# Designing a minibinder against a bacterial clan AA aspartic protease

The starting design is a 90-residue minibinder that rests three helices against strands and loops of its target, a bacterial clan AA aspartic protease. All structures and binding outcomes described here are computed predictions, not measurements.

Target sequence: MMMGSVNSRREAIIQFVVLGENHQRQAIKAVIDTGYTGFLTLPSAIITKLGLTWYMQEEGILGDGSLCMFNVFEATVIWDGQIKSIEINESETDPLVGMGLLDGYELNIQGFAGGLVTIKPLS

Starting binder: RSEAEQRRAIAAFRRWLRRALNGPGGEEFRAQLLSLDARGKALYKALYRYLREERVEEARRVARELRRYLRERGAMPELAEAIREFLEAL

Structure prediction before any mutation:
């Protein structure tokens, strides 16, 4: 089971470790976003620091309707005590955790500042 | 081939691919990948994921398809050769 909290901006926050090159470890605080179907987004600075492997570009549509290309990387994370290889979308926003990492888990959010967030395996 | 031999073949090909992407000449290799059409890109992405997940039979199938795609177009001959070696070792 993983635990986090709701911050003053009404964001459900969870923390976990991303593994990098040369035995690097980086603790990441991320906003849970159930509307994001991928796994995790990270800013370029963290991706570069950890030496994550470029995998491909994906096409996306920005809020203004214009096309843009997003870089996708590979990383290993420690998620609920488990080692997982996942895709990382490069984004300069705060890190987001998507439904890709929540697959097979129950998410519970107490919807107020300081509220408890729990992520619990469904079996 | 034994399960251990198949894992070694996957590991060897993944090592080659990481070097191609991030080693000397990596910018050119990445540009070549990005020049593929939607089908070529989808085959590459599927292969990458199946290798990561050690899904041997899916990786074999997609690797064959990607190699055929590349050879038909005369594209990325180094990748096509690496895939041939991978399939032979698998």
């Amino acid at each position: 089971m993983m635990m986090g909290s709701v911050n003053s901006r009404r964001e459900a926050i969870i923390q976990f470790v991303v593994l990098g090159e040369n035995h690097q470890r980086q603790a990441i605080k991320a906003v849970i976003d159930t509307g994001y179907t991928g796994f995790l987004t990270l800013p370029s600075a963290i991706i570069t620091k950890l030496g994550l492997t470029w995998y491909m570009q994906e096409e996306g549509i920005l809020g203004d309707g214009s096309l843009c290309m997003f870089n996708v990387f590979e990383a290993t994370v420690i998620w609920d005590g488990q080692i997982k290889s996942i895709e990382i979308n490069e984004s300069e926003t705060d890190p987001l955790v998507g439904m890709g990492l929540l697959d097979g888990y129950e998410l519970n959010i107490q919807g107020f500042a300081g509220g408890l967030v729990t992520i619990k395996p469904l079996s | 081939r034994s399960e251990a031999e198949q894992r070694r073949a996957i590991a060897a090909f993944r090592r080659w691919l990481r070097r191609a992407l991030n080693g000397p000449g990596g910018e050119e290799f990445r540009a070549q990948l990005l020049s593929l059409d939607a089908r070529g890109k989808a085959l590459y992405k599927a292969l990458y994921r199946y290798l990561r997940e050690e899904r041997v039979e899916e990786a074999r199938r997609v690797a064959r398809e990607l190699r055929r795609y590349l050879r038909e177009r005369g594209a990325m001959p180094e990748l096509a050769e690496a895939i041939r070696e991978f399939l032979e070792a698998l």

Binder helices 1 and 2 surround target W54 with L21, R30 and L34. On helix 3, Y44, K45 and Y48 lie against target Y55. Binder R14, K45, R49 and R52 form salt bridges with the target's glutamates E74, E58 and E87.

Each candidate is made from the parent sequence, the best design so far. Residues belong to the binder unless marked as the target's.

## Around target W54 and Y55

What does R30→Y do on helix 2? The modelled interaction gets much weaker, and the edit is dropped. R30 lies against target W54, whereas the tyrosine candidate cannot be placed reliably. A rigid ring may fit less easily here than a flexible chain.

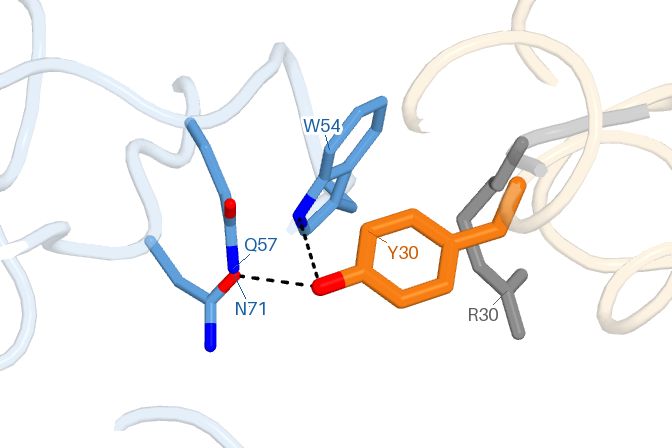
R30→Y, with the old side chain in gray, the new one in orange, and target W54, Q57 and N71 in blue. Only one of the repeated predictions is pictured each time, with dashes for its possible hydrogen bonds; the text counts only contacts that most of the models share.

How do Y44→W and K45→M fare on helix 3? This candidate is a better predicted binder and becomes the parent sequence. W44 keeps the hydrogen bond to the backbone of target Y55 and the contact with target M56. M45 still touches target Y55, M56 and E58, but gives up a backbone hydrogen bond and the salt bridge. R49 also loses its hydrogen bond to target Y55. These losses do not explain the gain, and neither edit can be credited alone.

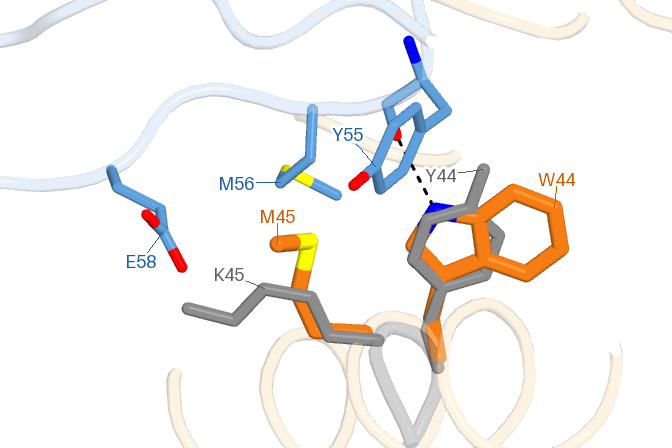
Y44→W and K45→M beside target Y55, M56 and E58.

What follows from L33→F with R52→K? Predicted binding falls sharply, so neither is kept. In the parent sequence, L33 only grazes the target, while R52 hydrogen-bonds to target Y55 and pairs with target E87. No dependable complex emerges. Lysine keeps the charge but lacks arginine's broad hydrogen-bonding group, though the phenylalanine could also be responsible.

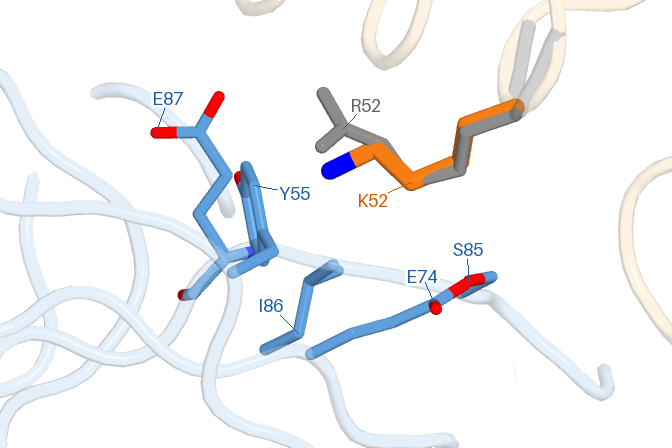
R52→K overlaid on the parent's pose, near target Y55, S85 and E87.

And if R52→K comes with R18→A and N22→Y? The result is a far poorer predicted binder, and it is discarded. Besides altering position 52, it removes the groups that pair R18 with target E74 and hydrogen-bond N22 to target T53. Disturbing several polar links may be why its placement is uncertain.

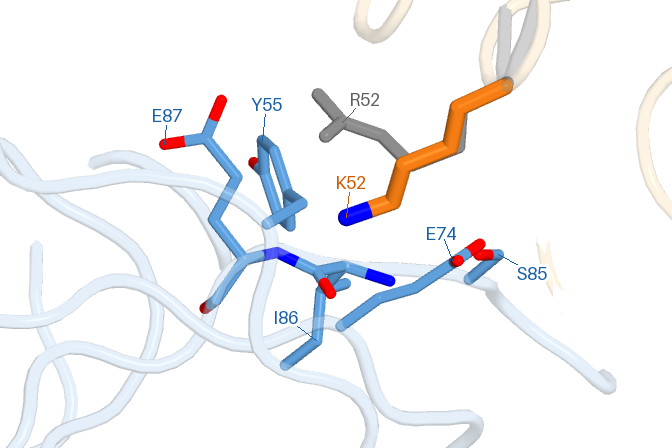
R52→K superimposed on the parent's pose, with target E74, S85, I86 and E87.

How does the interface respond to L34→W and K41→L? The modelled interaction weakens greatly, and the parent sequence stands. L34 normally meets target W54 and Q57, and K41 meets target M56. Tryptophan might crowd this patch, but without a trustworthy structure that is a guess.

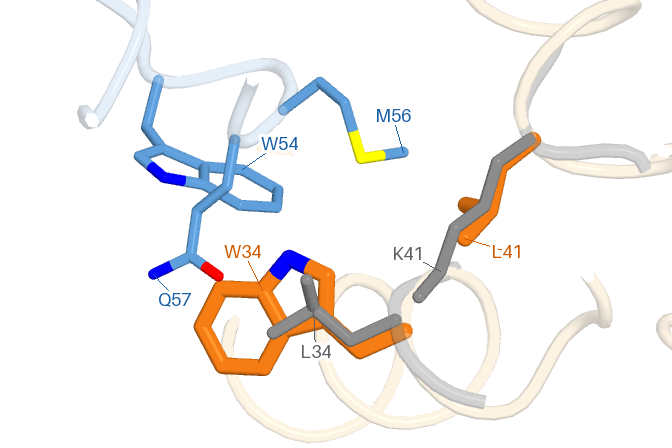
L34→W and K41→L on the parent's pose, beside target W54, M56 and Q57.

## Helices 1 and 2 and their neighbours

What is the effect of L21→V alone? It gives a much poorer predicted binder and is rejected. L21 reaches from helix 1 to target T53 and W54, and the candidate finds no clear docking position. Valine is shorter and less suited to helices, so either reach or helix stability could suffer.

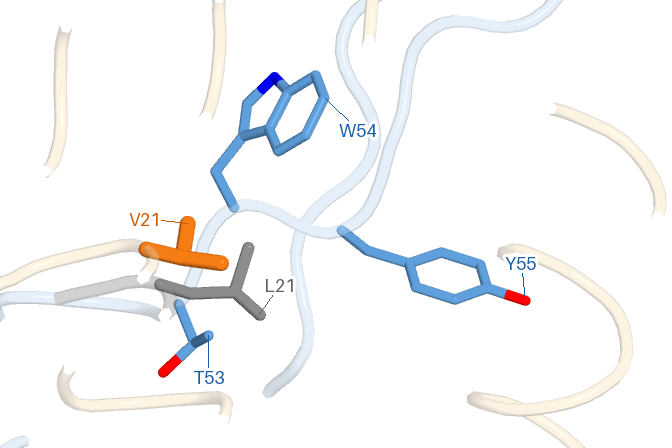
L21→V beside target T53, W54 and Y55.

Where do R18→H, R30→L and R49→I lead? The modelled interaction becomes far weaker, and all three are dropped. R18 pairs with target E74, R49 pairs with target E58 and E87, and R30 covers target W54. The new arrangement is unresolved, but removing three positive charges plausibly hurts against this acidic surface.

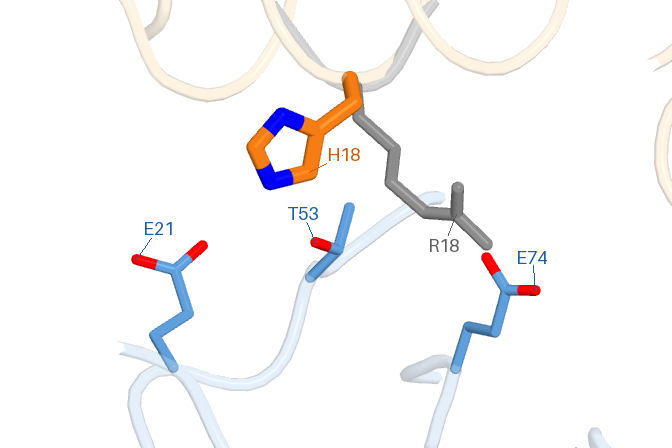
R18→H overlaid on the parent's pose, near target E21, T53 and E74.

What about R18→K with L33→Y? The modelled interaction gets stronger, and both edits carry forward. K18 switches its salt bridge from target E74 to target E21 and touches target T53. Where leucine hardly reached, Y33 lies against target W54 and M56 and hydrogen-bonds to the backbone of target Q57. Nearby, N22 moves its hydrogen bond to the backbone of target W54, while L34 loses target W54 and K41 loses target M56. Either edit, or both, could supply the gain.

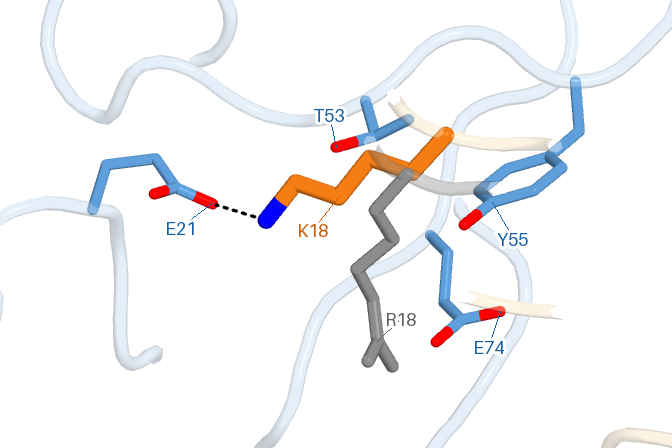
R18→K among target E21, T53, Y55 and E74.

How do L34→S and M45→L compare with this parent sequence? They make a far poorer predicted binder and are set aside. L34 contacts target Q57, and M45 stretches along target M56 and E58. Small serine and branched leucine may not reproduce that fit, although the complex is too uncertain to tell.

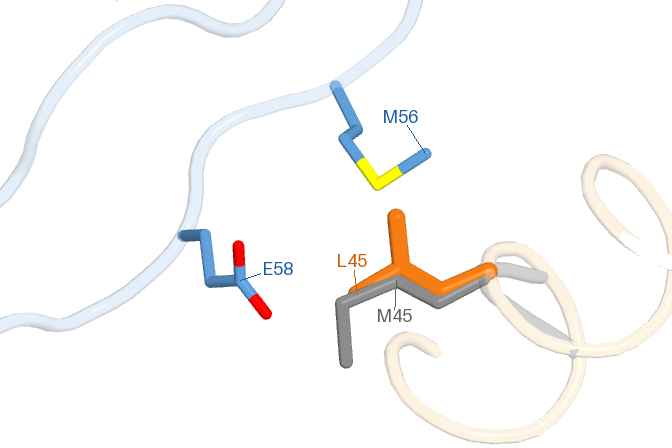
M45→L on the parent's pose, beside target M56 and E58.

What happens with R14→Y and N22→D? Predicted binding drops steeply, and neither edit survives. Tyrosine cannot replace the salt bridge from R14 to target E74. Aspartate lacks the amide of N22, which bonds to the backbone of target W54, and brings negative charge toward an acidic site. Either could explain the lack of a settled placement.

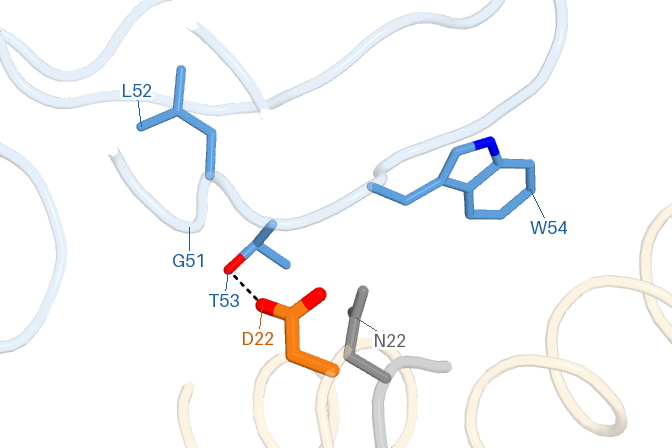
N22→D near target G51, L52, T53 and W54.

How does L21→A turn out? The modelled interaction is much weaker, so leucine stays. L21 now touches target W54 and Y55, and no convincing complex forms with alanine. Since alanine suits helices well, this result and the valine one together point toward lost reach.

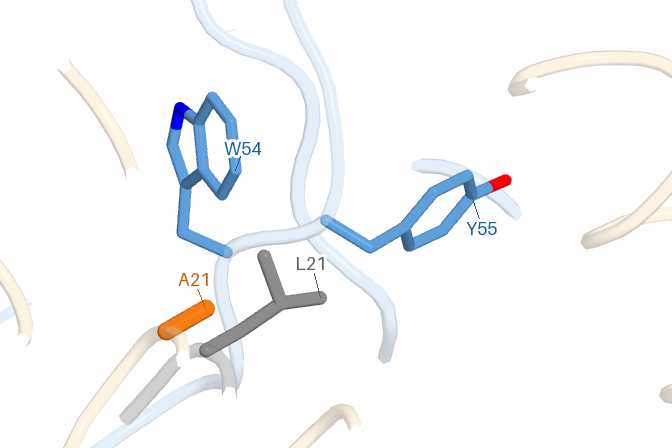
L21→A beside target W54 and Y55.

## The aromatic patch and target Q57

What comes of pairing R30→A with Y48→W? The candidate is a much poorer predicted binder and is discarded. Alanine removes most of the chain covering target W54. Y48 nestles among target Y55, M56, E74 and E87, hydrogen-bonding to E74, and tryptophan is larger and has no hydroxyl. With no reliable structure, both edits remain suspects.

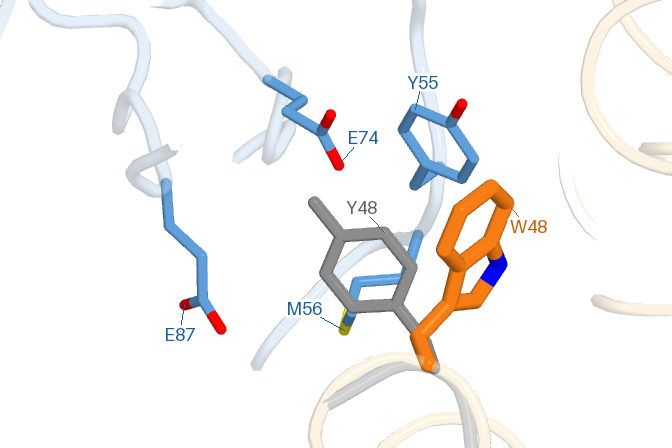
Y48→W overlaid on the parent's pose, among target Y55, M56, E74 and E87.

And R30→Q by itself? This is a better predicted binder, and Q30 joins the parent sequence. Glutamine lies against target W54 as arginine did, while W44 gains contact with target M56 and R52 with target E87. Positive charge therefore seems unnecessary here, and a shorter, flexible polar chain may let the helices settle more favorably.

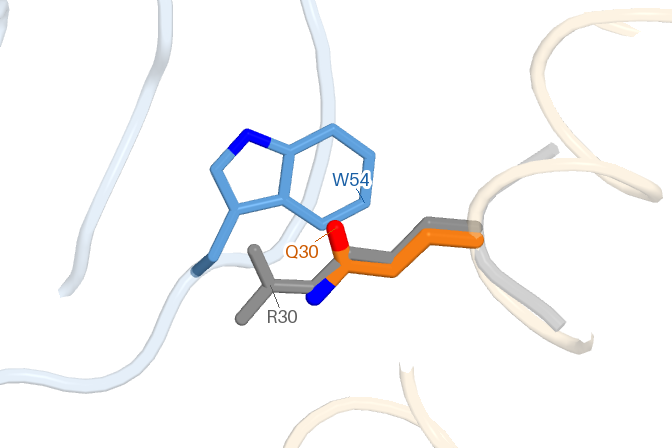
R30→Q beside target W54.

What does L34→K do? The modelled interaction gets far weaker, and the parent sequence keeps leucine. Lysine still touches target Q57, but L17 loses contact with target Y55 and M45 with target E58. The local contact does not explain the drop, which may reflect a shift across the interface.

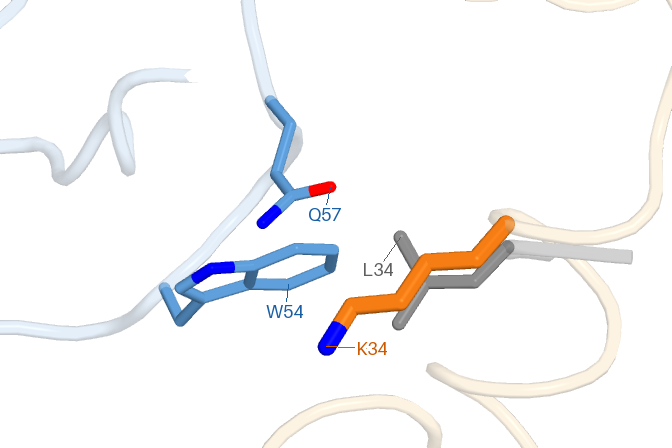
L34→K near target W54 and Q57.

How do Q6→V and Y33→L fare? Together they give a far poorer predicted binder and are dropped. Position 6 has no consistent target contact in either form. L33 merely brushes the surface, losing tyrosine's packing on target W54 and M56 and its bond to the backbone of target Q57, while helix 1 contacts rearrange. Losing Y33 is the likelier cause, though it is not isolated.

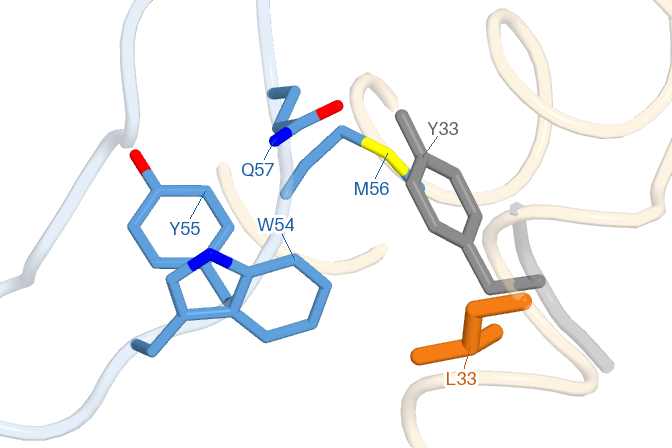
Y33→L beside target W54, Y55, M56 and Q57.

## Across the site, from target T53 to the glutamates

What is the outcome of Y33→V, M45→Y and Y48→N? Predicted binding is greatly reduced, and none is retained. The edits remove two rings, with their hydrogen bonds to target Q57 and E74, and add bulk beside target M56 and E58. Any of these could account for the poorly defined complex.

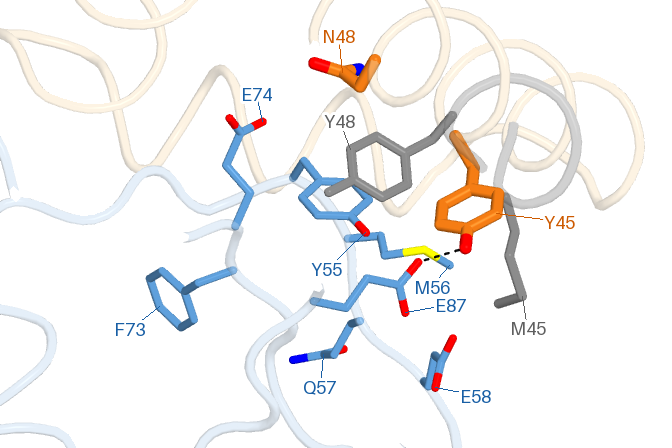
M45→Y and Y48→N near target Y55, M56, E58, E74 and E87.

Where do R14→H and L21→R leave the design? Its modelled interaction is much weaker, so the parent sequence is unchanged. Mostly neutral histidine is an unlikely substitute in the salt bridge to target E74, and arginine puts a charge where leucine meets target W54 and Y55. Both explanations are tentative because the binder's position is unclear.

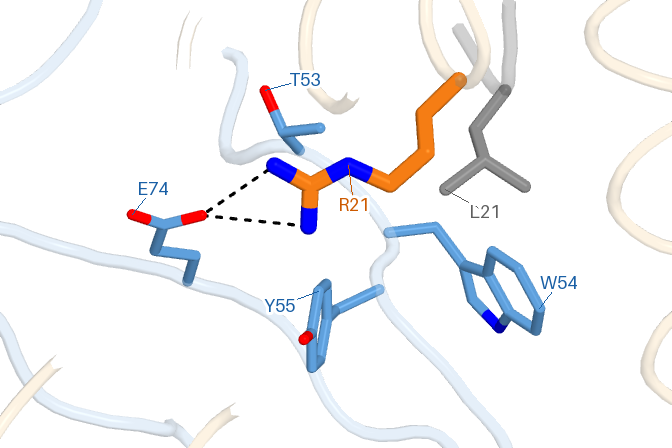
L21→R among target T53, W54, Y55 and E74.

What do N22→Q, L34→K and M45→K do together? The modelled interaction gets stronger, and all three are kept. Q22 hydrogen-bonds to target T53 in place of the backbone of target W54. K45, the starting residue, keeps methionine's contacts, restores the salt bridge to target E58 and bonds to the backbone of target Q57. Elsewhere, R52 trades packing on target E87 for target F39, and W44 loses contact with target M56. K34 scarcely meets the target and was harmful alone, so the other edits plausibly offset it or change its setting.

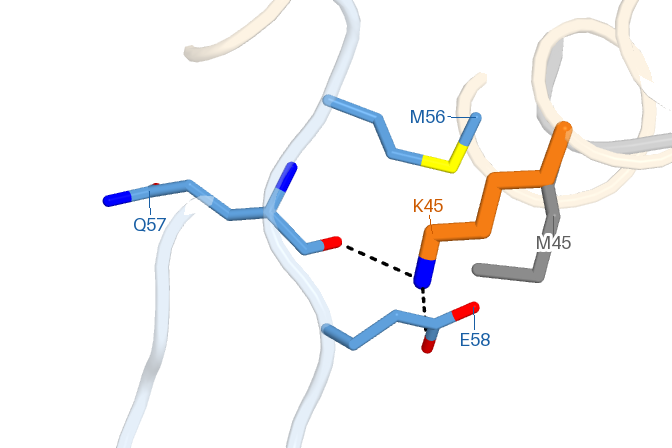
M45→K beside target M56, Q57 and E58.

How does Q22→Y combine with R52→N? The pair yields a much poorer predicted binder and is rejected. Q22 bonds to target T53, while R52 touches target F39, S85 and I86, bonds to the backbone of target S85 and pairs with target E87. No credible placement remains. Short, neutral asparagine probably cannot do arginine's work, though tyrosine may also interfere.

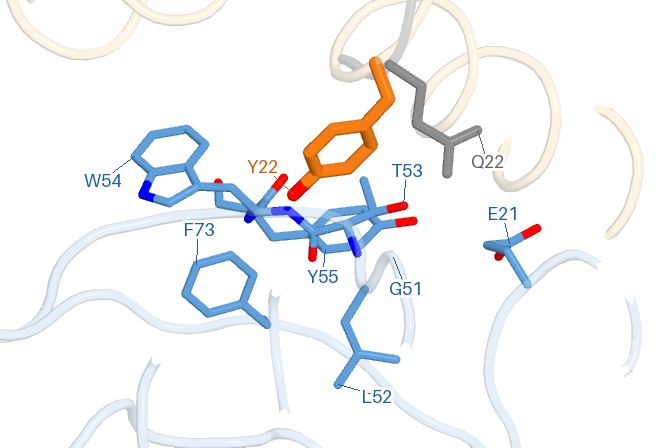
Q22→Y on the parent's pose, near target E21, G51, T53 and W54.

## The whole interface

The best design carries R18→K, N22→Q, R30→Q, L33→Y, L34→K and Y44→W. It is a far better predicted binder than the start, with a confidently modelled interface.

Final binder: RSEAEQRRAIAAFRRWLKRALQGPGGEEFQAQYKSLDARGKALWKALYRYLREERVEEARRVARELRRYLRERGAMPELAEAIREFLEAL

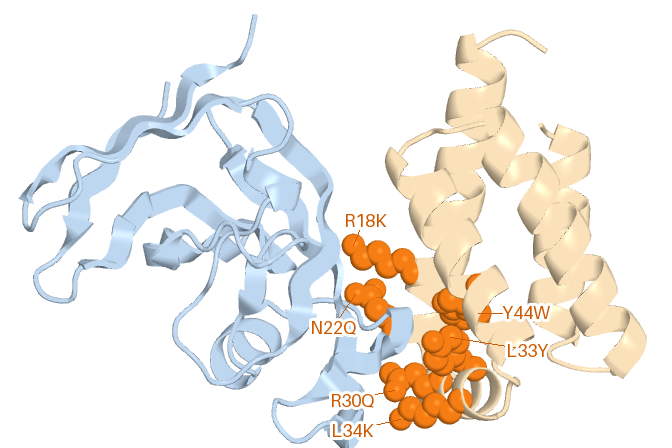
The final complex, with the target in pale blue, the binder in pale orange and side chains that differ from the start as orange spheres.

Around target W54, Y55 and M56, the predictions favor leucine at binder position 21, glutamine at 30, and tyrosines that both pack and hydrogen-bond at 33 and 48. They also favor side chains that can bond to exposed target backbone, as Y33, W44, K45 and R52 do, and an amide at 22 beside target T53. Long positive side chains at 14, 18, 45, 49 and 52 complement target E21, E58, E74 and E87.

Single edits argue against shortening L21, placing tyrosine at 30 or introducing lysine at 34 on its own. Combined edits suggest, less directly, avoiding replacement of the two tyrosines or of the arginines at 14, 49 and 52.